Scientist: The target is bacterial phage tail protein X, with this sequence: MSVMYRTKQADVLDAVVFKYYDGQPGALEQVLDANKGIADYGAILPAGVEIDFPELPKPSVKESVRLW

The starting antibody Fv is: VH: EVQLVESGGGLVQPGGSLRLSCAASGFNFRKFIMNWVRQAPGKGLEWVGEIESEGSTTTTHYAESVKGRFTISRDDSKNSLYLQMNSLKTEDTAVYYCARDRLKDFYFFNKGNTRGPWGQGTTVTVSS VL: DIVMTQTPLSLSVTPGQPASISCKSSQSLLYDDIPDYLNWVLQKPGQSPQRLIYEASRRASGVPDRFSGSGSGTDFTLKISRVEAEDVGVYYCMQNLEPATFGQGTKLEIK

Co-folded model of the target and the binder:
């Protein structure tokens, strides 16, 4: 299940993503994939842009063990 | 899909206590403000209280009619919401619903992908 | 507390006819540039309440397009363009700006 985010003037997307997903790796890529064209705004976003914040795939227990 | 399932209702005498539970699934529970709402027989919906999401301390707010008697808590690791009801009165007789509210940050909102983030309700009857 | 006042409290409608319900809040439900924190909830007979409209005018998933919400600030309206038999129940406006409060409810019946 996903939620929507409506930007504030001068929001930085990766900062908002980091805070919402608690720093989960890969979150920004998933948000960019869910929101075609969002990158066209640049690094600093205008107010009022609606962004889909998707539910992320959960890391598996096997993935955690395979860090080496 | 979002699911909320209330439990713990029953018959209790005035002055008694009861603890309601709400099991949540299908959404990122810890991010959402959660509500308890009740409906007395033949009456409208009445907000009981809320518990805020996330943070070092959990903030709660209560309707004046239940303040000091009811306590809301949550366990984000179990996706569960609780309502501890003490010093129950006959006017507390109602169906109790747990409900998902908004995210704490006003700039986040639901996509509207479900018609009702409300449970089926659990009935509390306070009578002698 | 933000007080929500609904009118009318009861409404009898012939199938196929429009219906309109008004909701007024005691203070603005608009936060910055974010759409109003006004919701419409329907409770059909014997069922749990279900959200119809959020942000004053956005339909929840699966809600027919004959339901529309409008208004901003303190004055809001729910409209049903053509009432059907399945629309019977009690309609509540609800604000969730903070903390949540409900209108008194509007009972819609079919004539």
């Amino acid at each position: 299940m996903s939620v929507m985010y409506r930007t504030k003037q001068a929001d930085v997307l990766d900062a908002v993503v980091f805070k919402y997903y608690d720093g989960q790796p890969g979150a920004l890529e998933q948000v960019l994939d869910a929101n075609k064209g969002i990158a066209d705004y640049g690094a600093i976003l205008p107010a009022g842009v609606e962004i889909d914040f998707p539910e992320l795939p959960k890391p598996s227990v096997k993935e955690s063990v395979r860090l080496w | 899909e979002v699911q909320l399932v209330e439990s713990g209702g029953g018959l209790v005498q005035p002055g008694g206590s009861l603890r309601l539970s709400c099991a949540a699934s299908g959404f990122n529970f810890r991010k959402f403000i959660m509500n308890w709402v009740r409906q007395a027989p033949g009456k409208g919906l009445e907000w009981v209280g809320e518990i805020e999401s996330e943070g070092s301390t959990t903030t709660t707010h209560y309707a004046e009619s239940v303040k000091g008697r009811f306590t809301i808590s949550r366990d984000d690791s179990k996706n569960s919401l609780y309502l501890q009801m003490n010093s129950l009165k006959t006017e507390d007789t109602a169906v109790y619903y747990c409900a998902r509210d908004r995210l704490k940050d006003f700039y986040f909102f639901n996509k509207g992908n479900t018609r009702g983030p409300w449970g089926q309700g659990t009935t509390v009857t306070v009578s002698s | 507390d933000i007080v929500m006042t609904q009118t009318p409290l009861s409404l009898s409608v012939t199938p196929g006819q429009p219906a309109s319900i008004s909701c007024k809040s005691s203070q603005s439900l608009l936060y910055d540039d974010i759409p109003d924190y006004l919701n419409w909830v329907l409770q059909k007979p014997g069922q749990s309440p279900q959200r119809l409209i959020y942000e004053a005018s956005r339909r929840a998933s699966g809600v027919p397009d004959r339901f529309s919400g409008s208004g901003s600030g303190t004055d809001f309206t729910l409209k049903i363009s053509r009432v059907e038999a399945e629309d019977v129940g009690v309609y509540y406006c609800m604000q969730n700006l903070e903390p949540a409060t409900f209108g008194q409810g509007t009972k819609l019946e079919i004539k």

Colleague: Every structure and binding outcome here is a computed prediction, and nothing is measured.

Scientist: Numbering sequentially along each chain, what does heavy-chain Y107S do?

Colleague: This mutant is expected to be a much weaker binder. In the starting design, Tyr107 of CDR-H3 lies against target Tyr5, Arg6 and Lys8, and its backbone hydrogen-bonds to that of Arg6. With serine, the complex cannot be modelled reliably. Serine has the same backbone groups, so the missing ring is the likely cause.

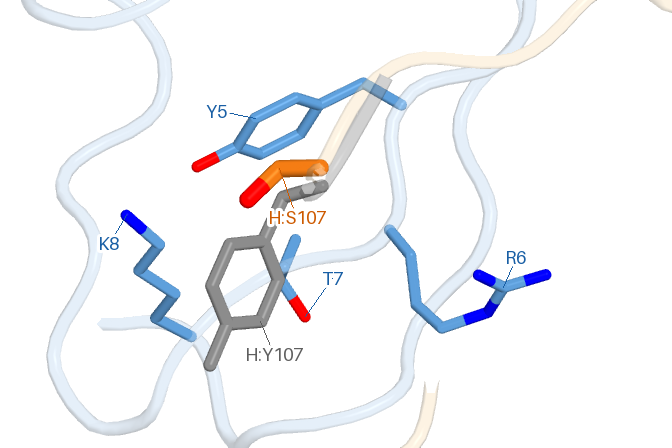
Heavy-chain Y107S, with the old side chain in gray, the new one in orange, and target Tyr5, Arg6, Thr7 and Lys8 in blue. Only one of the repeated predictions is pictured each time, with dashes for its possible hydrogen bonds; the text follows the consensus of the predictions, so the two can differ.

Scientist: What about heavy-chain F27V with Y107D?

Colleague: The predicted effect is strongly negative. Phe27 in CDR-H1 only grazes target Met1, whereas Tyr107 makes broad contact. Aspartate might seem suited to target Arg6 and Lys8, but no dependable binding arrangement emerges. Losing the tyrosine plausibly hurts again, though the mutations cannot be separated.

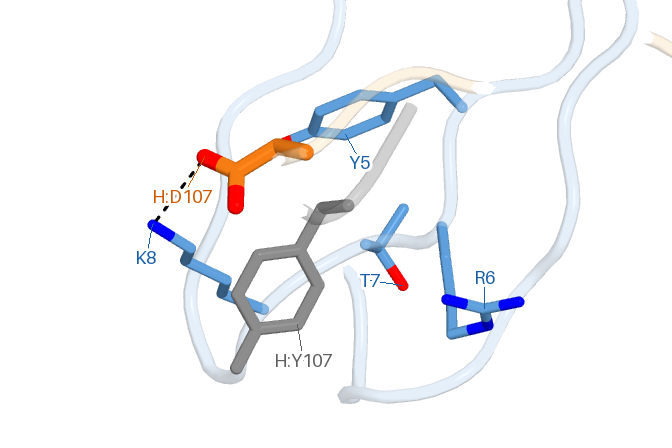
Heavy-chain Y107D beside target Tyr5, Arg6 and Lys8.

Scientist: And heavy-chain F108M?

Colleague: It comes out behind in the prediction. Phe108 in CDR-H3 nestles against an aromatic cluster of target Tyr5, Tyr20 and Phe53. Flexible methionine may fit there less well than a flat ring, although the mutant's placement is too uncertain to show this.

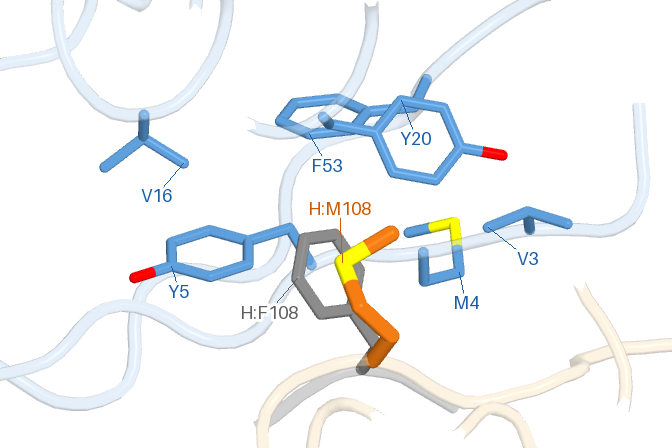
Heavy-chain F108M with target Tyr5, Tyr20, Phe53 and nearby residues.

Scientist: How does heavy-chain N113Y fare?

Colleague: It falls far behind in the prediction. Asn113 in CDR-H3 just brushes target Met1, and the mutant gives no trustworthy complex. A bulky ring might crowd the loop, but so faint a starting contact does not explain the loss.

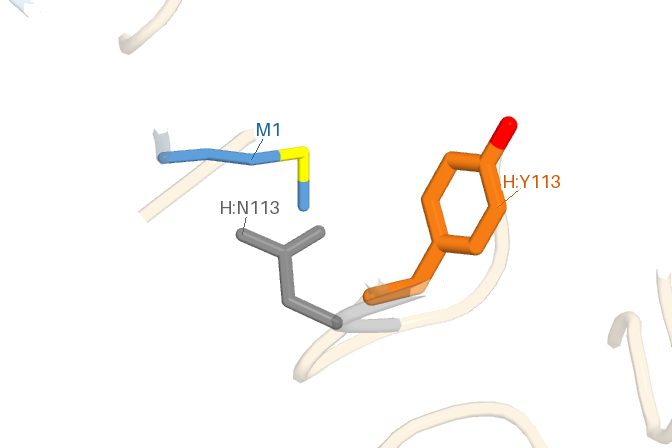
Heavy-chain N113Y near target Met1.

Scientist: What happens with heavy-chain N28T?

Colleague: The predicted effect is positive, and this becomes the working design. Asn28 in CDR-H1 hardly reaches target Tyr20, while Thr28 hydrogen-bonds to target Glu55 through both backbone and side chain. A hydroxyl is a good partner for a carboxylate, and these bonds appear to outweigh a lost salt bridge between heavy-chain Lys111 and target Asp52.

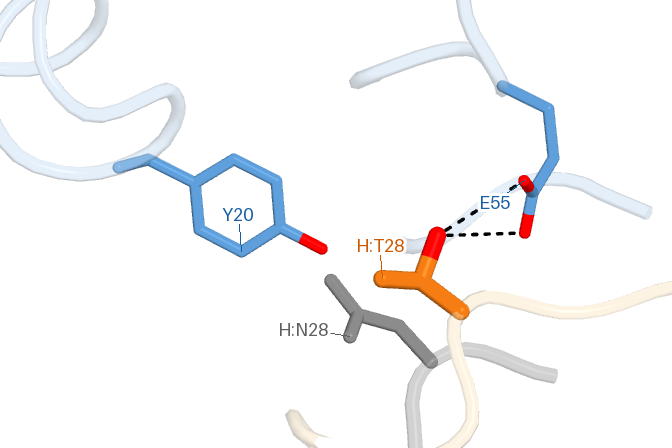
Heavy-chain N28T with target Tyr20 and Glu55.

Scientist: On that background, what about heavy-chain R30I with light-chain R58K?

Colleague: A much weaker binder is expected. Heavy-chain Arg30 in CDR-H1 pairs with target Asp22 in the starting design but has no stable partner in the working design. Light-chain Arg58 in CDR-L2 forms a salt bridge with target Glu50, close to the like charge of target Arg6. Lysine keeps the charge with a different reach, but without a reliable complex, the cause stays open.

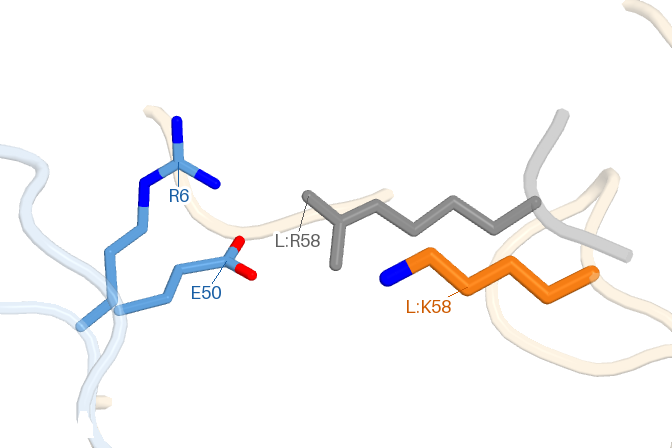
Light-chain R58K with target Arg6 and Glu50.

Scientist: What does light-chain P35Y do?

Colleague: It comes out about level in the prediction, so the working design keeps proline. Either residue at this CDR-L1 position rests against target Arg6, and the larger ring finds no new partner.

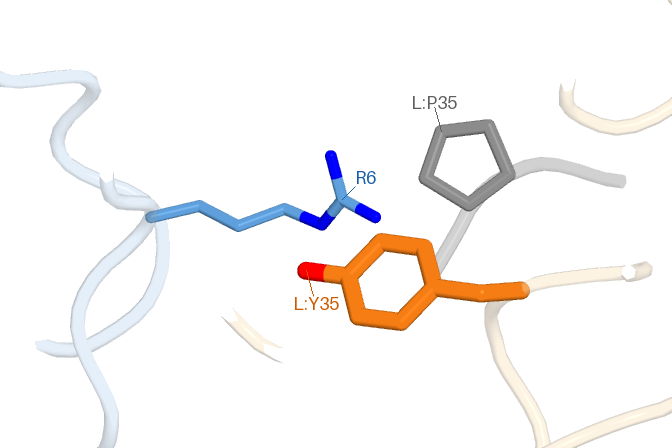
Light-chain P35Y beside target Arg6.

Scientist: And heavy-chain Y107H with light-chain D33G?

Colleague: The predicted effect is negative. Heavy-chain His107 keeps the contacts with target Tyr5 and Lys8 and the backbone pairing with Arg6, even adding packing and a hydrogen bond there. Light-chain position 33 in CDR-L1 has no lasting contact either way. Heavy-chain Thr28 loses its side-chain bond to target Glu55, which may contribute, but neither mutation can be singled out.

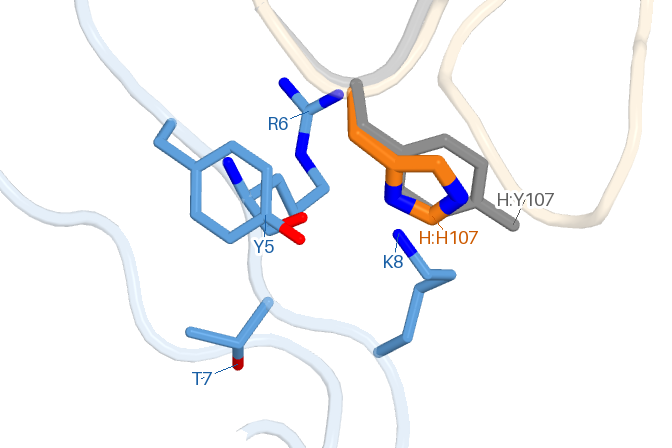
Heavy-chain Y107H alongside target Tyr5, Arg6 and Lys8.

Scientist: How about heavy-chain L103M with light-chain R58Y?

Colleague: That pair comes out far behind in the prediction. Heavy-chain Leu103 in CDR-H3 touches target Val3, and methionine reaches Tyr20 as well. Light-chain Tyr58, however, gives up the salt bridge to target Glu50 along with the repulsion from Arg6. Heavy-chain Thr28 also loses its backbone bond to target Glu55, and heavy-chain Phe32 leaves Val3. Together these losses probably outweigh the gains.

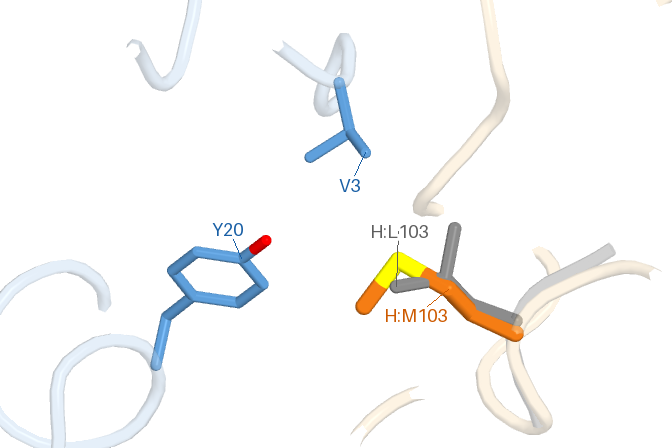
Heavy-chain L103M with target Val3 and Tyr20.

Scientist: What about heavy-chain N110V?

Colleague: This mutant is expected to be a stronger binder, and the mutation joins N28T in the working design. Asn110 in CDR-H3 has no consistent target partner, whereas valine settles against target Met1. A compact nonpolar group likely helps by covering methionine's greasy side chain.

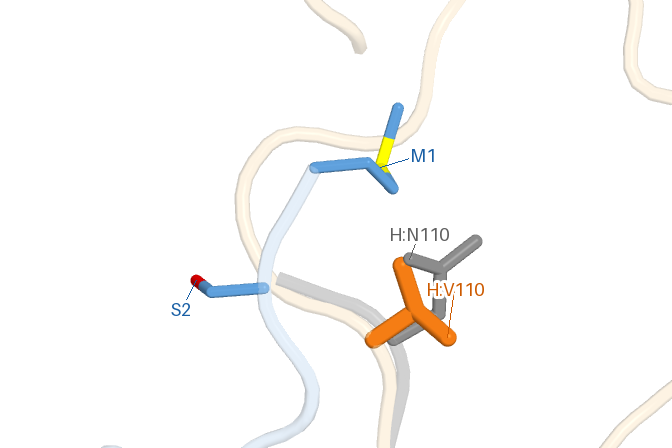
Heavy-chain N110V near target Met1 and Ser2.

Scientist: And heavy-chain N113E with light-chain A100L?

Colleague: It comes out ahead in the prediction, so both are carried forward. Heavy-chain Asn113 has no persistent contact on this background, and glutamate only skims target Met1. Light-chain position 100 in CDR-L3 engages the target with neither side chain. Meanwhile, heavy-chain Phe108 loses a contact with target Val3, and light-chain Glu55 loses its salt bridge to target Arg6. The contacts do not explain the gain or say which mutation supplies it.

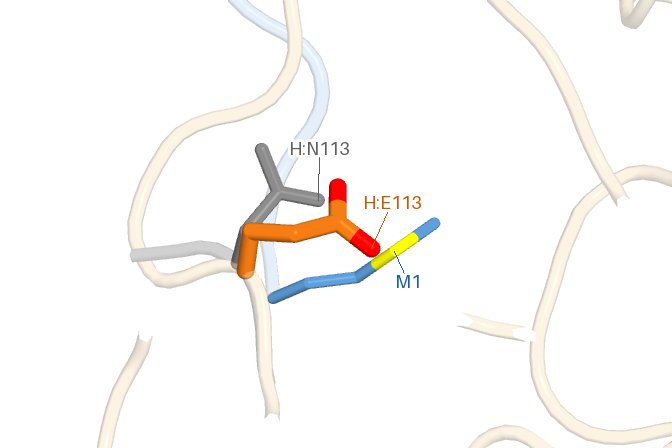
Heavy-chain N113E near target Met1.

Scientist: What does heavy-chain G26I do?

Colleague: The predicted effect is roughly neutral, and glycine stays. Isoleucine adds a glancing contact from CDR-H1 to target Met1. Heavy-chain Phe27 now meets target Glu55, and light-chain Glu55 regains target Arg6, but heavy-chain Thr28 loses a bond to target Glu55 and heavy-chain Phe32 leaves target Val3. The changes seem to cancel.

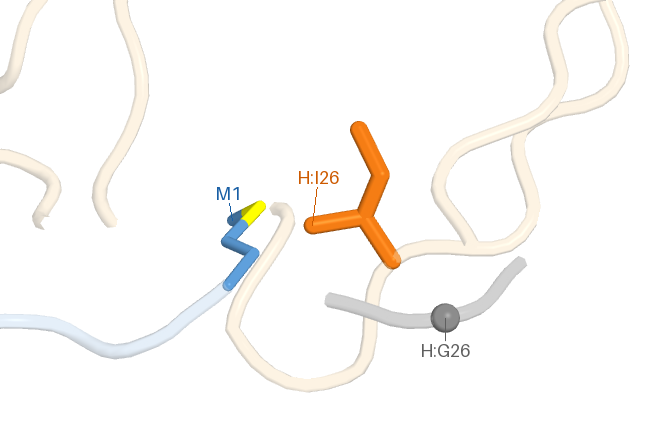
Heavy-chain G26I beside target Met1.

Scientist: How does heavy-chain F108M fare on the present working design?

Colleague: Again a weaker binder is expected. Methionine keeps the ring's partners, target Tyr5, Tyr20 and Phe53, and adds Met4. The light-chain Glu55 salt bridge to target Arg6 returns, while heavy-chain Phe32 loses target Val3. Falling behind on both backgrounds suggests that aromatic shape matters more here than touching extra residues.

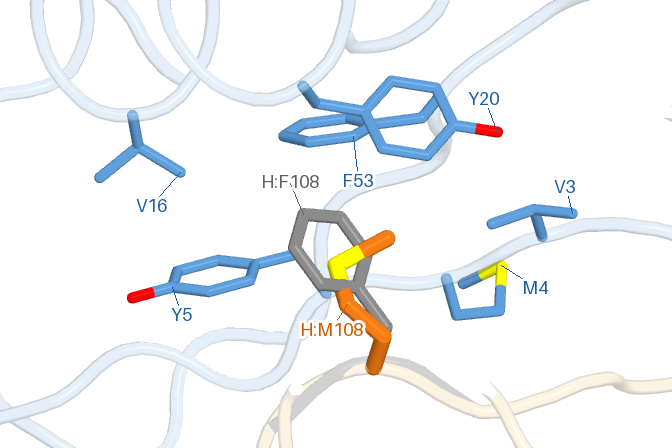
Heavy-chain F108M among target Met4, Tyr5, Tyr20 and Phe53.

Scientist: What about heavy-chain F109V with light-chain I34Y?

Colleague: The predicted effect is large and negative. Heavy-chain Phe109 in CDR-H3 spans target Met4, Arg6 and Glu50, while valine keeps only the packing and backbone bond with Met4. Light-chain Tyr34 in CDR-L1 meets Arg6 more fully than isoleucine does, and among other shifts, heavy-chain Lys31 and Lys111 gain salt bridges to target Asp22 and Asp52. These apparently cannot replace the ring's coverage, though F109V is not isolated.

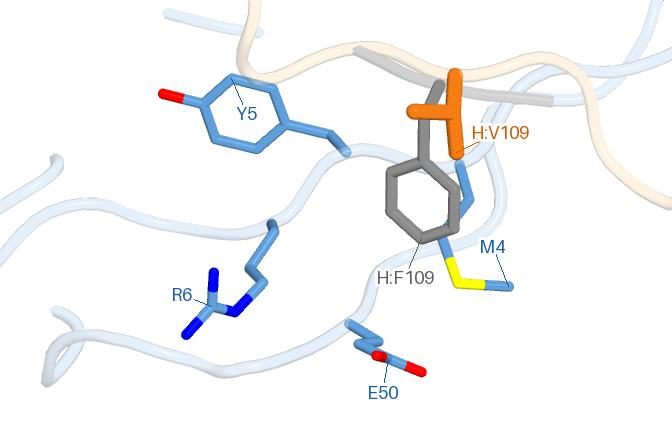
Heavy-chain F109V with target Met4, Tyr5, Arg6 and Glu50.

Scientist: And heavy-chain Y107I?

Colleague: It lands far behind in the prediction. Isoleucine still touches target Tyr5 but loses Lys8 and the backbone bond to Arg6. Heavy-chain Val2 and Phe32 also part from target Met1 and Val3, although heavy-chain Phe108 gains target Val16. Hydrophobicity alone seems insufficient, and tyrosine's long, flat side chain may hold the backbones in register.

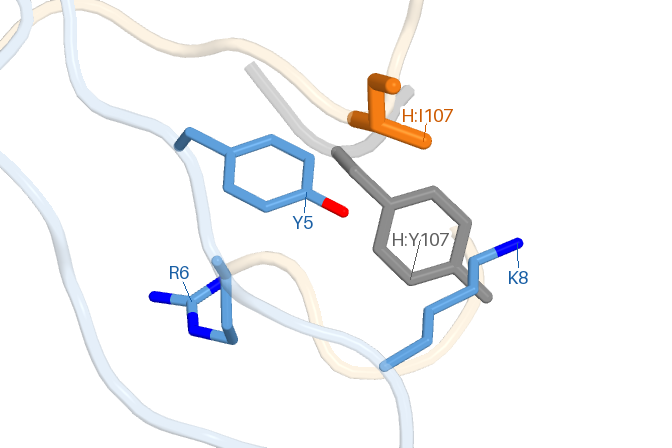
Heavy-chain Y107I beside target Tyr5, Arg6 and Lys8.

Scientist: What happens with heavy-chain F109W and E113V?

Colleague: This is expected to be a far weaker binder. Tryptophan keeps phenylalanine's contacts and adds target Tyr5, while Val113 loses the faint touch on target Met1. Heavy-chain Tyr107 and Lys111 gain contacts with target Arg6 and Asp52, but heavy-chain Thr28 loses a bond to target Glu55 and heavy-chain Phe32 leaves target Val3. The larger ring may shift the fit, or losing glutamate may matter.

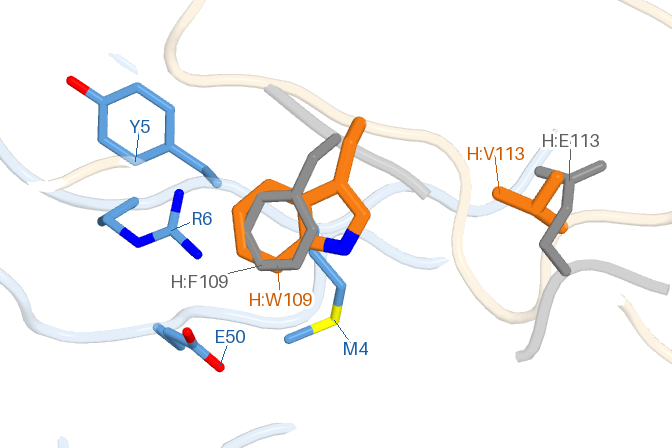
Heavy-chain F109W and E113V, with target Met4, Tyr5, Arg6 and Glu50.

Scientist: How about heavy-chain L103W?

Colleague: The predicted effect is sharply negative. Tryptophan keeps target Val3 and reaches Tyr20, and light-chain Glu55 regains target Arg6. Yet heavy-chain Thr28 again loses a bond to target Glu55, and heavy-chain Phe32 comes off Val3. The extra bulk may displace CDR-H1.

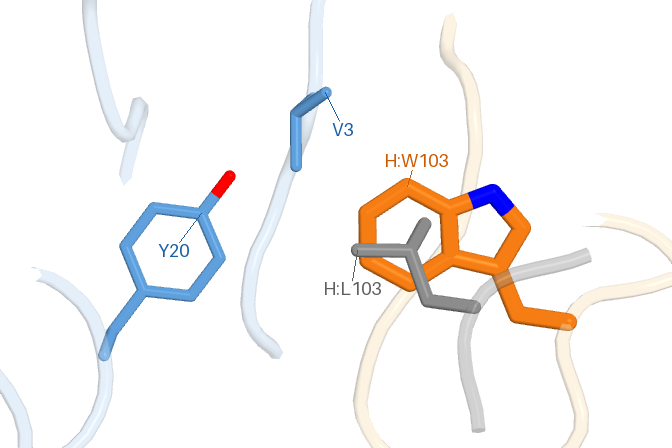
Heavy-chain L103W with target Val3 and Tyr20.

Scientist: And heavy-chain R30I with F108I?

Colleague: In the prediction it comes out far behind. Arg30 forms a salt bridge with target Asp22 in this working design, and Phe108 sits against target Tyr5, Tyr20 and Phe53. Isoleucine offers neither charge nor a ring, so either loss could matter, and no convincing complex is available to tell them apart.

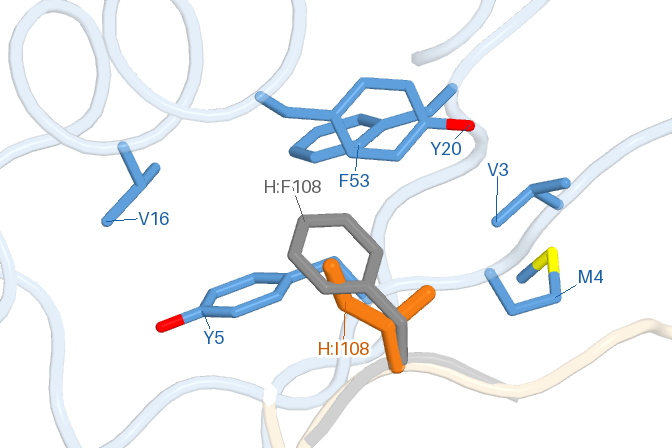
Heavy-chain F108I with target Tyr5, Tyr20, Phe53 and nearby residues.

Scientist: Which design ranks best overall?

Colleague: The one with heavy-chain N28T, N110V and N113E plus light-chain A100L. Its interface is modelled with confidence, and it is expected to be a much stronger binder than the starting design.

Its sequence is: VH: EVQLVESGGGLVQPGGSLRLSCAASGFTFRKFIMNWVRQAPGKGLEWVGEIESEGSTTTTHYAESVKGRFTISRDDSKNSLYLQMNSLKTEDTAVYYCARDRLKDFYFFVKGETRGPWGQGTTVTVSS VL: DIVMTQTPLSLSVTPGQPASISCKSSQSLLYDDIPDYLNWVLQKPGQSPQRLIYEASRRASGVPDRFSGSGSGTDFTLKISRVEAEDVGVYYCMQNLEPLTFGQGTKLEIK

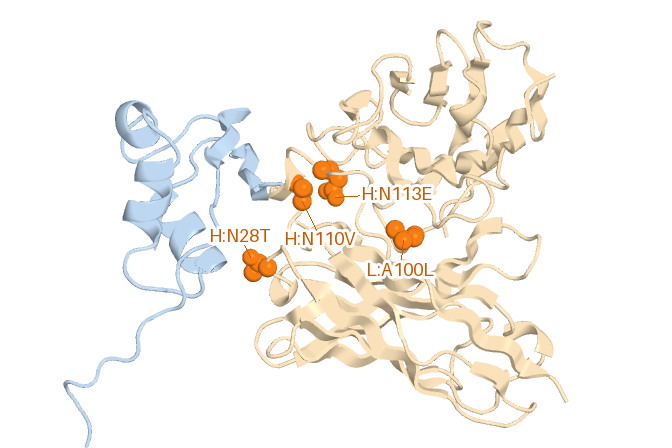
The whole final complex, with the target in pale blue, the binder in pale orange and side chains that differ from the start as orange spheres.

Scientist: So what does this target want from a binder?

Colleague: The predictions favor a CDR-H3 that pairs with the target's N-terminal strand, with backbone bonds from heavy-chain Tyr107, Phe109 and Lys111 to target Arg6, Met4 and Ser2. Along that loop, they favor tyrosine at 107 against target Tyr5 and Lys8, and phenylalanine at 108 against target Tyr5, Tyr20 and Phe53. Phenylalanine also looks best at 109, although that rests on paired mutations.

Around this core, they favor heavy-chain threonine at 28 for target Glu55, valine at 110 for target Met1, and leucine at 103 for target Val3. Heavy-chain Glu113 and light-chain Leu100 are supported as a pair. Heavy-chain Arg30 and light-chain Arg58 seem worth keeping near target Asp22 and Glu50, though neither is changed alone.

They disfavor replacing the aromatic residues at heavy-chain 107 to 109, or putting bulky rings at heavy-chain 103 or 113. An added contact is best judged across the whole interface, since several mutants that gain one also loosen CDR-H1 and are predicted to bind more weakly.